# An antibody Fv against the Ribonuclease 3 DRBM domain

The target is the DRBM domain of Ribonuclease 3 from *Caenorhabditis elegans*.

Target sequence (residues named without a prefix): DAKSHLQQWCLAMRDPSSSEPDMPEYRVLGIEGPTNNRIFKIAVYYKGKRLASAAESNVHKAELRVAELALANLES

Starting Fv (heavy chain H:, light chain L:, each numbered sequentially): VH: EVQLVESGAEVKKPGSSVKVSCKASGYSIPKGVIHWVRQAPGQGLEWMGGIIPIFGDTYYAQKFQGRVTITADESTSTAYMELSSLRSEDTAVYYCARGVLLDDEYEFVWGQGTTVTVSS VL: QSALTQPASVSGSLGQSVTISCTGTSSDIFSLGVFSWYQQHPGKAPNLMIYESKRASGVSNRFSGSKSGNTASLTISGLQAEDEADYYCSSGFSELTLVFGGGTKLTVL

Predicted structure:
């Protein structure tokens, strides 16, 4: 899936001199709406830079979407 | 810089379909999201849908669900929007645009627009 | 889905400032949404001016954007004749989907 693909991309870009791998980090930026219809805004970061953000009805869905967007943005 | 070049103006009859192309100059159309936005004469901008070319995933505005089909062809760096069952109200300029976020900068580049006229 | 409401027109004198508002009509994702502003001169395609609170590349620092709750604002300072155009706000669930406001015609007096 897109999360696994983004992780593999990040591992391929890892600096071998680093003591630990640079991994994608997913952060919840905000939550809105009633309990039965919540919207979660999530962003994914790599090396401290935001790669994308998405808002979806649940965290898992938002993480998948933001991973897709990150991959779509990364190739010039 | 990416430039988007759309196909030429079209005159169509009600009930028919139109397919507009959007070709990226260079090699970078697969990046980001390609959007389709129309503008009827004297009216505002109306988002129709979009595609993530790398994955082929499409998203459509509810108003156009069932009448619009958006596709992309990586080998030709071209995206397409097809609108079916045309009515006179579909007369508009149809824009493609590409949005991409890199290094905290967002680029959103528009094509020149394609005029589609639907008349008897 | 929520609609975005903009004033139909605003005006300002050369050298002054003007602010154009854009308000979502419900408590949906517009509080969390990615807002952006586009400028369109007659007969031409729109251009991105502001994405979230950041100016697009090449856009004058006379343009600034802000957001509070479900309302976004575009402020243009030091008005110049070429600023006369239509301005559209946009927002959506993510970078994948967009909703446009109805547009605001700016007249420079």

Nothing here is measured in an assay; all structures and effects on binding are predicted by a model.

## CDR-H1 and the end of the target helix

Step 1. Is the H:lysine 31 to valine variant better, worse or the same for binding as the running best, here the starting design?

Result: Far worse, by prediction. H:Lys31 hydrogen-bonds to the Leu74 backbone and lies against Leu74, Glu75 and Ser76. The variant cannot be placed reliably on the target, perhaps because short, nonpolar valine cannot reproduce those contacts.

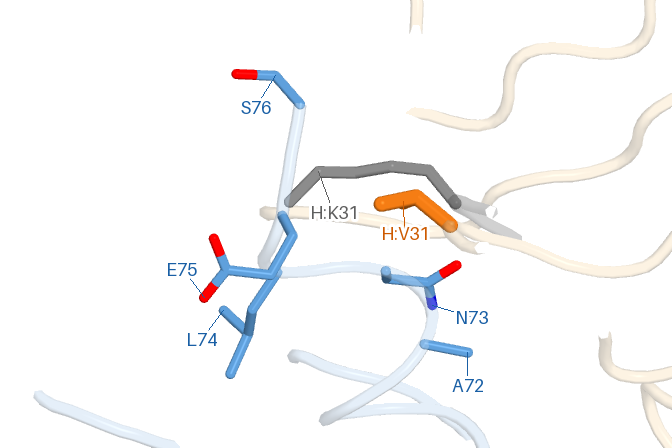
H:lysine 31 to valine, laid onto the earlier pose near Leu74, Glu75 and Ser76, with the old side chain gray, the new one orange and target residues blue. The close-ups each come from a single predicted structure, whose polar contacts are dashed; the text counts only contacts that most of the models share.

Step 2. Does H:lysine 31 to methionine, with L:glycine 33 to glutamine, leave the target more firmly bound?

Result: No, far less firmly in the model. Methionine is long like lysine but lacks its amine for bonding to Leu74, while glutamine adds bulk where L:Gly33 only grazes Lys41. No dependable pose emerges, and either substitution could be responsible.

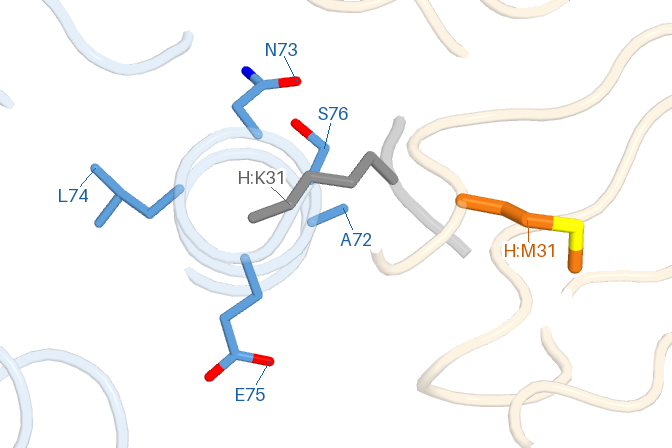
H:lysine 31 to methionine, with target residues Ala72 through Ser76.

Step 3. In what direction, if any, do H:glycine 32 to threonine and H:leucine 101 to serine move binding?

Result: Steeply downward, as predicted by the model. H:Gly32 and H:Leu101 hydrogen-bond through their backbones to Ala72 and Asn73, respectively. New side chains may disturb such bonds by reshaping a loop, but the variant's pose is too uncertain to show this.

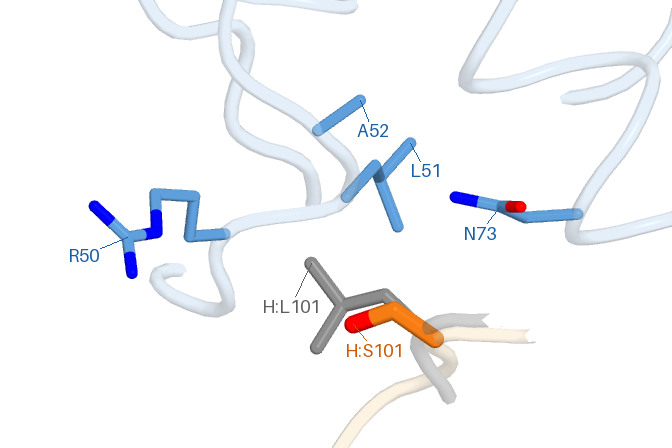
H:leucine 101 to serine, with Arg50, Leu51, Ala52 and Asn73.

## The target's strands and helix flank

Step 4. After L:isoleucine 29 to phenylalanine and L:serine 94 to phenylalanine, how well does this binder bind?

Result: Much less well than before, the model predicts. L:Ile29 brushes Ile39, and small L:Ser94 rests on Ala54. The variant has no clear placement, and one or both rings may be too bulky beside these strands.

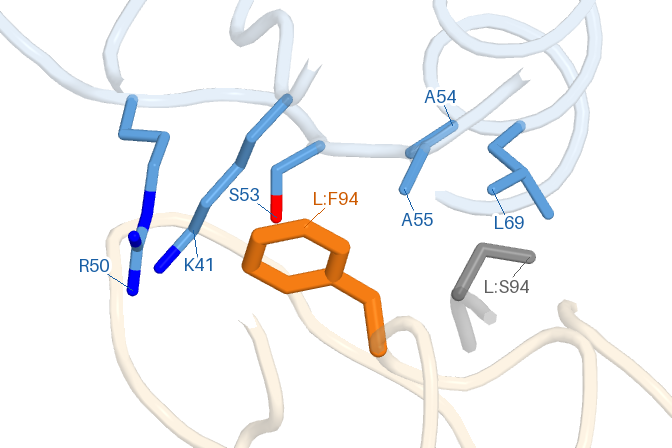
L:serine 94 to phenylalanine, with Ser53, Ala54, Ala55 and Leu69.

Step 5. How do H:aspartate 57 to asparagine and L:leucine 32 to phenylalanine look for binding?

Result: Poor; predicted binding deteriorates sharply. Asparagine removes a negative charge close to Glu68, which ought to be favorable. L:Leu32, however, fits among Gly30, Glu32, Ile39 and Lys41, with a backbone hydrogen bond to Lys41. A rigid ring may spoil that fit, though the pose is unresolved and neither substitution is isolated.

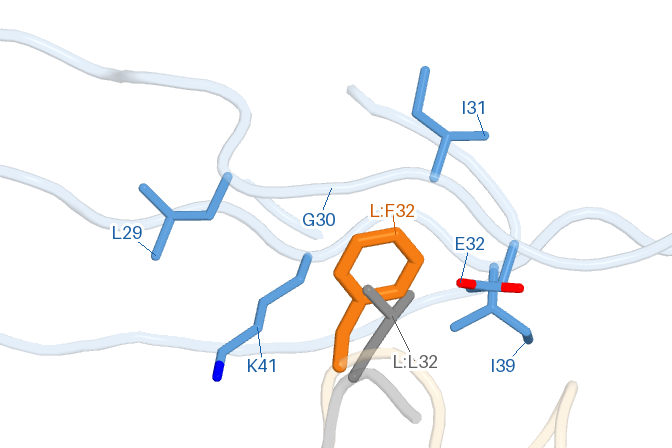
L:leucine 32 to phenylalanine, laid onto the earlier pose near Gly30, Glu32, Ile39 and Lys41.

Step 6. Is H:valine 100 to isoleucine, with L:phenylalanine 93 to leucine, better, worse or the same for binding?

Result: Worse, by prediction. H:Val100 sits against Asn73, and L:Phe93 makes a backbone-to-backbone hydrogen bond with Ala55. Both positions stay hydrophobic, yet the model cannot settle on a pose. The contacts do not explain the drop.

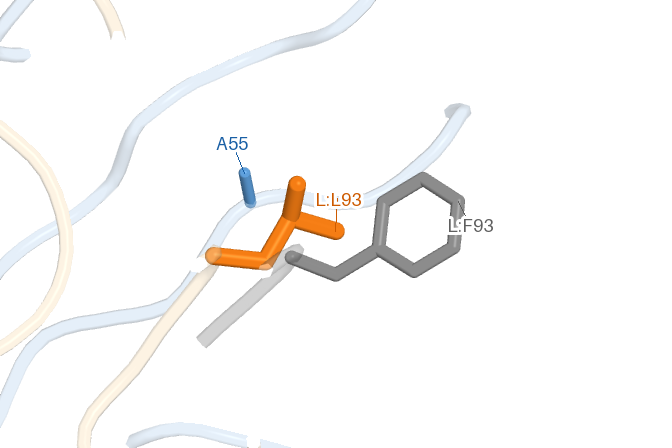
L:phenylalanine 93 to leucine, with Ala55.

Step 7. Do H:serine 28 to glutamine and H:aspartate 104 to tyrosine leave the target more firmly bound?

Result: No, the predicted hold is far weaker. H:Ser28 only skims Ser76, as H:Asp104 does Arg50. Losing a negative charge near that arginine might matter, but these faint contacts and the variant's uncertain placement leave the cause open.

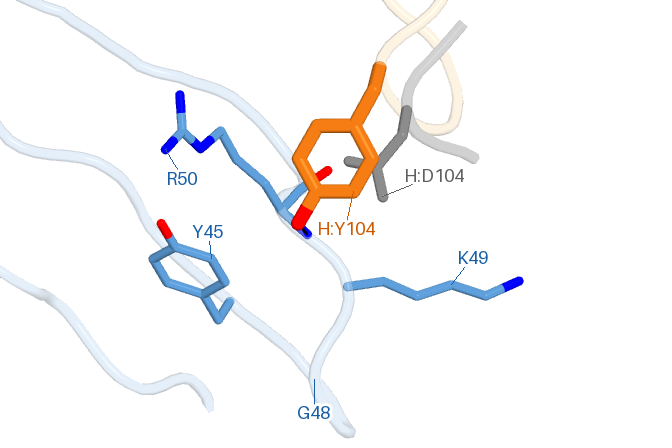
H:aspartate 104 to tyrosine, with Tyr45, Gly48, Lys49 and Arg50.

Step 8. Which way, if any, do L:phenylalanine 93 to glycine and L:glutamate 95 to tyrosine move binding?

Result: Far downward in the model. Glycine may loosen the backbone that bonds to Ala55, while tyrosine puts a large ring where L:Glu95 lightly meets Ala52, Ser53, Leu69 and Asn73. Without a trustworthy pose, either could be the cause.

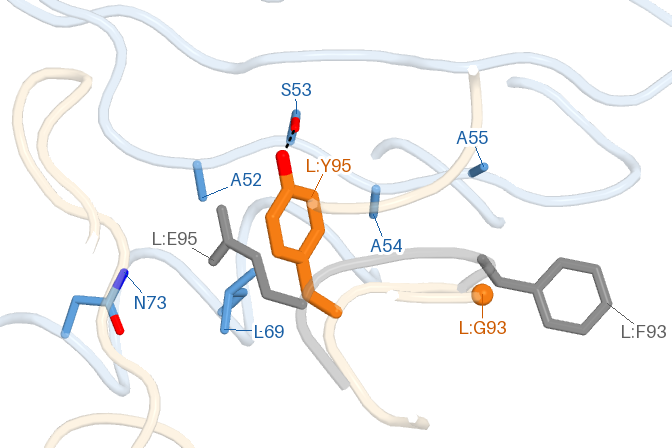
L:glutamate 95 to tyrosine and L:phenylalanine 93 to glycine, with Ala52 through Ala55, Leu69 and Asn73.

## CDR-H1 and CDR-L3

Step 9. After H:serine 28 to lysine, how well does this binder bind?

Result: About as well as before, by prediction. Serine hardly reaches Ser76, and lysine finds no lasting partner, suggesting that this position contributes little. The starting design remains the running best.

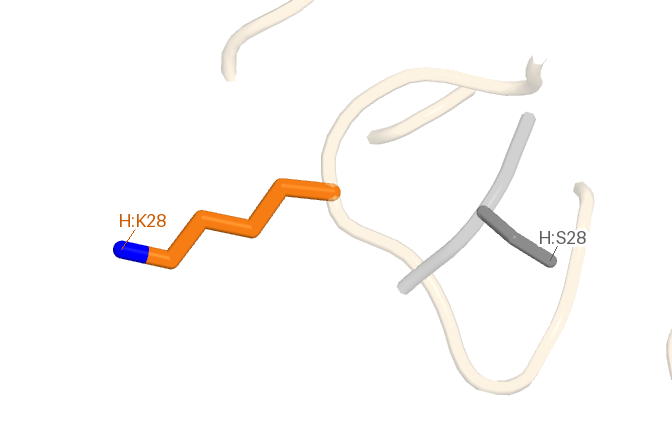
H:serine 28 to lysine, with the old binder laid onto the new pose and no target residue close enough to draw.

Step 10. How does H:proline 30 to threonine look for binding?

Result: Promising; predicted binding improves greatly. Proline has no stable contact, whereas H:Thr30 lies against Glu75 and hydrogen-bonds to it. Threonine offers a hydroxyl and a backbone NH that proline lacks, and it may also let the loop relax.

Elsewhere, H:Lys31 gains a bond to the Asn73 backbone, H:Ile52 meets Leu69 and L:Glu95 meets Ala52. Packing is lost between H:Lys31 and Ser76, H:Val100 and Asn73, and L:Leu96 and Leu69. This variant becomes the running best.

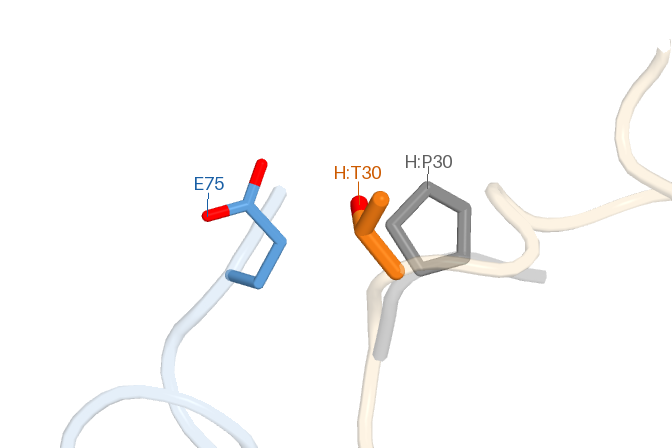
H:proline 30 to threonine, with Glu75.

Step 11. Is L:phenylalanine 93 to leucine, on its own, better, worse or the same as the running best?

Result: About the same in predicted binding. Either side chain rests on Ala55, so the aromatic ring seems dispensable in this background. The running best keeps phenylalanine at this step.

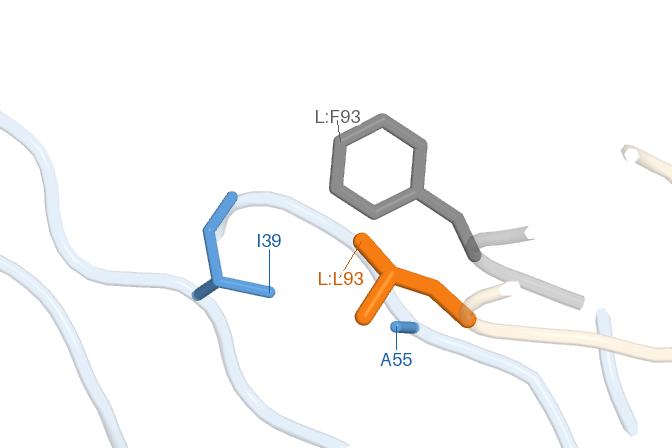
L:phenylalanine 93 to leucine, with Ile39 and Ala55.

Step 12. Does H:glycine 32 to phenylalanine leave the target more firmly bound?

Result: No, far less firmly, the model predicts. The H:Gly32 backbone bonds directly to that of Ala72, and the variant has no convincing pose. As with threonine in step 3, a side chain may obstruct this close approach or disfavor the loop's shape.

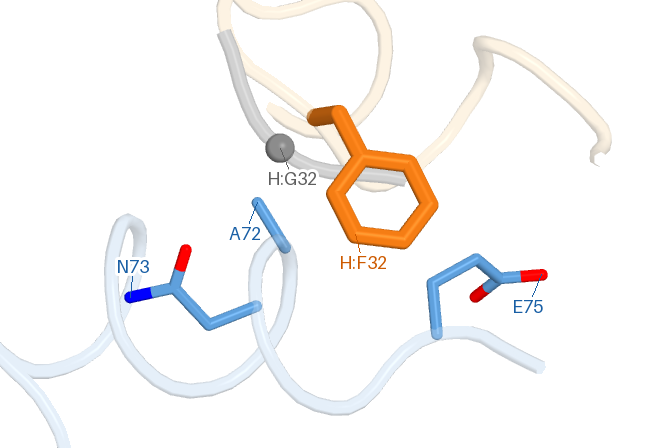
H:glycine 32 to phenylalanine, laid onto the earlier pose near Ala72, Asn73 and Glu75.

## CDR-H2 on the helix, the light chain on the strands

Step 13. In what direction, if any, do H:isoleucine 54 to leucine and L:valine 34 to aspartate move binding?

Result: Upward, by prediction. H:Leu54 keeps isoleucine's contacts with Ala72 and Glu75 and also reaches Leu71, perhaps because it branches farther from the backbone. L:Asp34 forms a salt bridge with Lys41, which valine only grazes. Either could supply the gain, and both enter the running best.

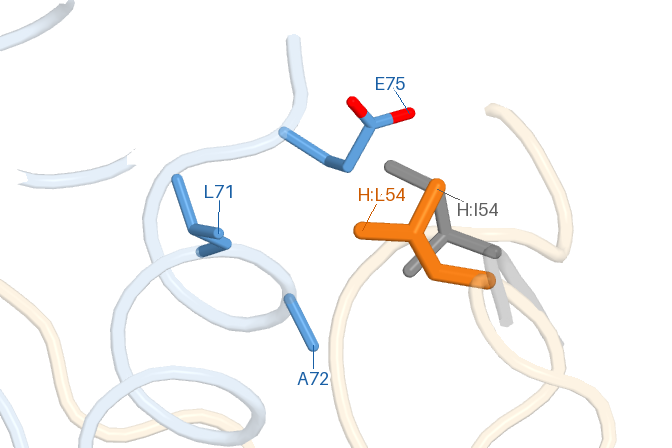
H:isoleucine 54 to leucine, with Leu71, Ala72 and Glu75.

Step 14. After H:aspartate 57 to threonine and L:phenylalanine 93 to leucine, how well does this binder bind?

Result: Better than before in the model. H:Asp57 pairs with Arg65 but sits near the like charge of Glu68. Neutral threonine rests against Arg65 and hydrogen-bonds to Glu68, plausibly turning repulsion into attraction. L:Leu93 gives up packing against Ala55 and only brushes Lys41, Ala54 and Ala55.

Packing also appears between H:Phe55 and Ala2, L:Ser31 and Glu32, and L:Leu32 and Ile39. Since leucine alone changes little in step 11, threonine is the likelier cause, although the backgrounds differ. Both are carried forward.

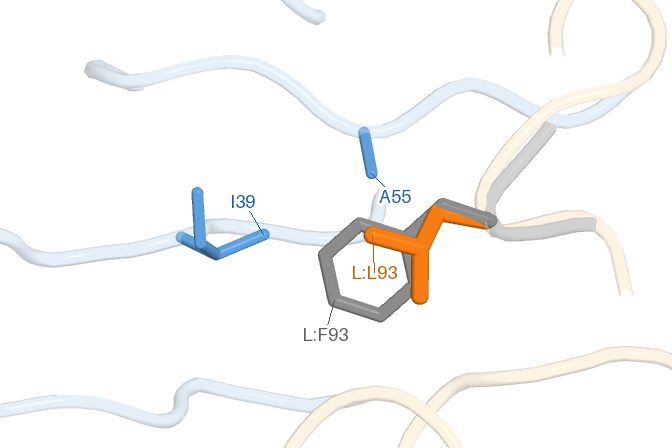
L:phenylalanine 93 to leucine, with Ile39 and Ala55.

## Polar contacts and the interface rim

Step 15. How do H:lysine 31 to glycine and L:glutamate 95 to threonine look for binding?

Result: Poor; modelled binding deteriorates. Glycine loses lysine's bonds to the Asn73 and Glu75 backbones. L:Glu95 spans strand and helix, touching Ala52 and Leu69 and bonding to Asn73 and the Ser53 backbone, whereas shorter threonine simply rests on Ser53 and Ala54.

H:Thr30 and H:Leu54 also lose their packing against Glu75. New contacts, including a bond from L:Ser94 to Ser53, apparently do not compensate, and each substitution's share is unknown.

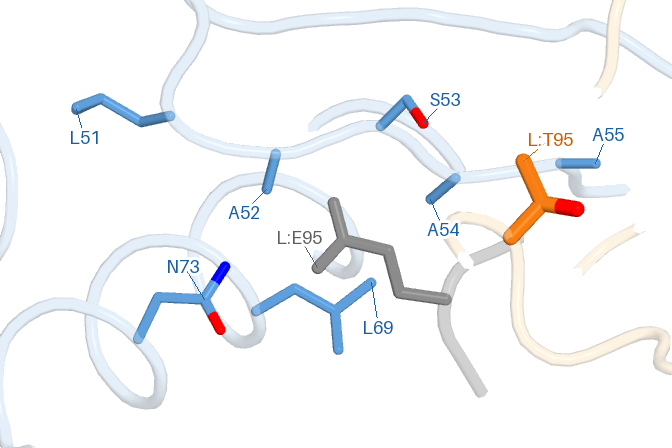
L:glutamate 95 to threonine, with Ala52, Ser53, Ala54, Leu69 and Asn73.

Step 16. Is H:leucine 102 to serine, with L:phenylalanine 30 to tryptophan, better, worse or the same for binding?

Result: About the same, by prediction. H:Leu102 only skims Asn73 and Leu74, serine makes no lasting contact, and neither L:Phe30 nor L:Trp30 engages the target steadily. L:Ser31 lets go of Glu32 and L:Leu32 of Ile39, at little apparent cost. Neither substitution is kept.

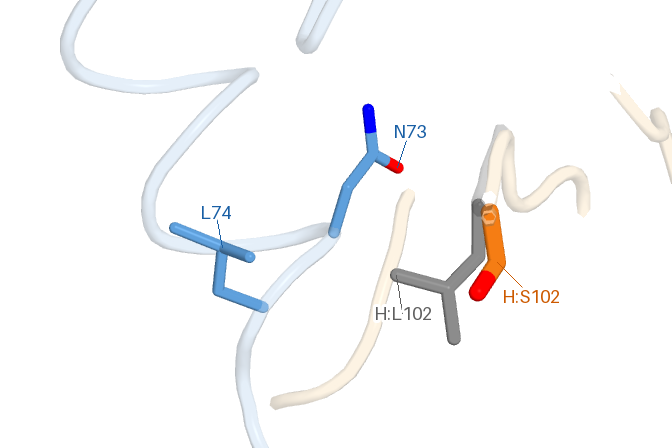
H:leucine 102 to serine, with Asn73 and Leu74.

Step 17. Do H:lysine 31 to asparagine and H:aspartate 103 to glutamine leave the target more firmly bound?

Result: No, less firmly in the model. Asparagine retains lysine's bonds to the Asn73 and Glu75 backbones and also bonds to that of Ala72. H:Gln103, like the aspartate it replaces, scarcely meets Lys49, while H:Leu54 loses its packing against Glu75. These contacts explain little, though removing either charge may matter.

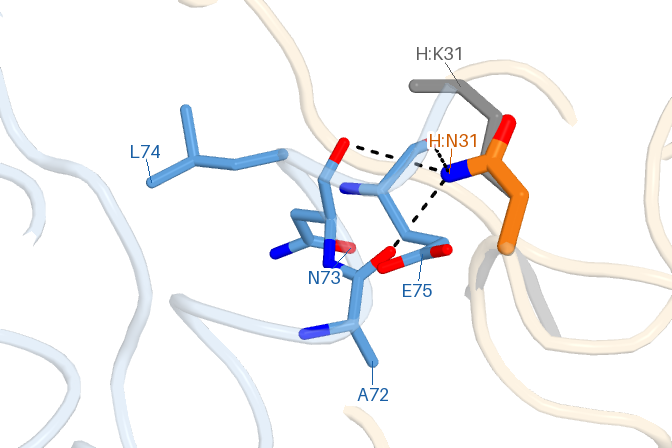
H:lysine 31 to asparagine, with Ala72 through Glu75.

Step 18. Which way, if any, does L:aspartate 34 to glutamate move binding?

Result: Neither way; predicted binding stays about level. The longer glutamate keeps the salt bridge to Lys41 and also pairs with Arg50, but packing between L:Ser31 and Glu32 and between L:Leu32 and Ile39 disappears. Either acid seems adequate, and the running best keeps aspartate.

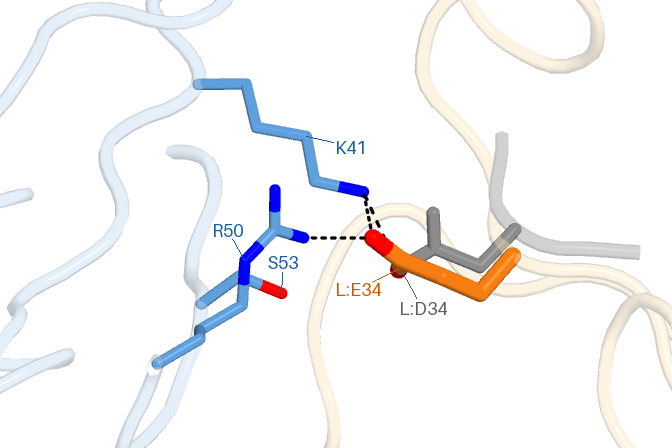
L:aspartate 34 to glutamate, with Lys41, Arg50 and Ser53.

## The whole interface

The overall best is the design from step 14, predicted to bind far better than the start, with a confidently modelled interface. It carries H:proline 30 to threonine, H:isoleucine 54 to leucine, H:aspartate 57 to threonine, L:valine 34 to aspartate and L:phenylalanine 93 to leucine.

Final sequence: VH: EVQLVESGAEVKKPGSSVKVSCKASGYSITKGVIHWVRQAPGQGLEWMGGIIPLFGTTYYAQKFQGRVTITADESTSTAYMELSSLRSEDTAVYYCARGVLLDDEYEFVWGQGTTVTVSS VL: QSALTQPASVSGSLGQSVTISCTGTSSDIFSLGDFSWYQQHPGKAPNLMIYESKRASGVSNRFSGSKSGNTASLTISGLQAEDEADYYCSSGLSELTLVFGGGTKLTVL

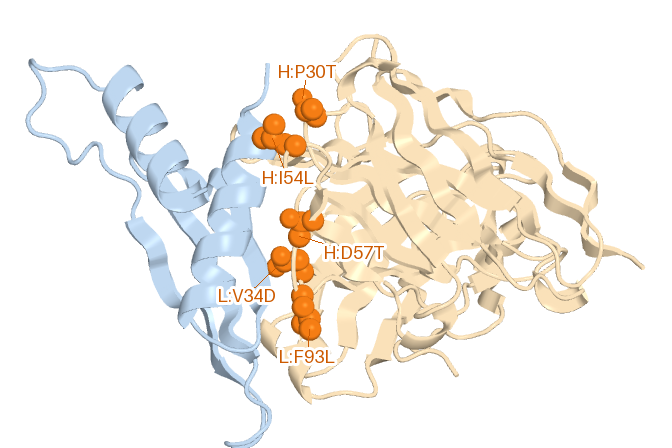
The whole final complex, with the target pale blue, the binder pale orange and side chains that differ from the start as orange spheres.

At the end of the target helix, the predictions favor a close hydrogen-bonding loop: threonine at H:30 for Glu75, lysine at H:31 for the target backbone, and glycine at H:32 against Ala72. Along the helix, they favor hydrophobic H:Ile52, H:Leu54 and H:Phe55, with neutral, polar H:Thr57 between Arg65 and Glu68 and H:Tyr59 bonding to Glu56 and Arg65. The case for H:52, H:55 and H:59 rests on modelled contacts alone.

On the strands, they favor leucine at L:32, an acid at L:34 facing Lys41, small serine at L:94 and glutamate at L:95 reaching across to Asn73, though most of this evidence comes from paired substitutions. L:93 accepts phenylalanine or leucine once H:Thr30 is present.

The predictions argue most directly against proline at H:30, valine at H:31 and bulk at H:32. With less certainty, they discourage other replacements of H:Lys31 and new aromatic rings at L:32, L:94, L:95 or H:104.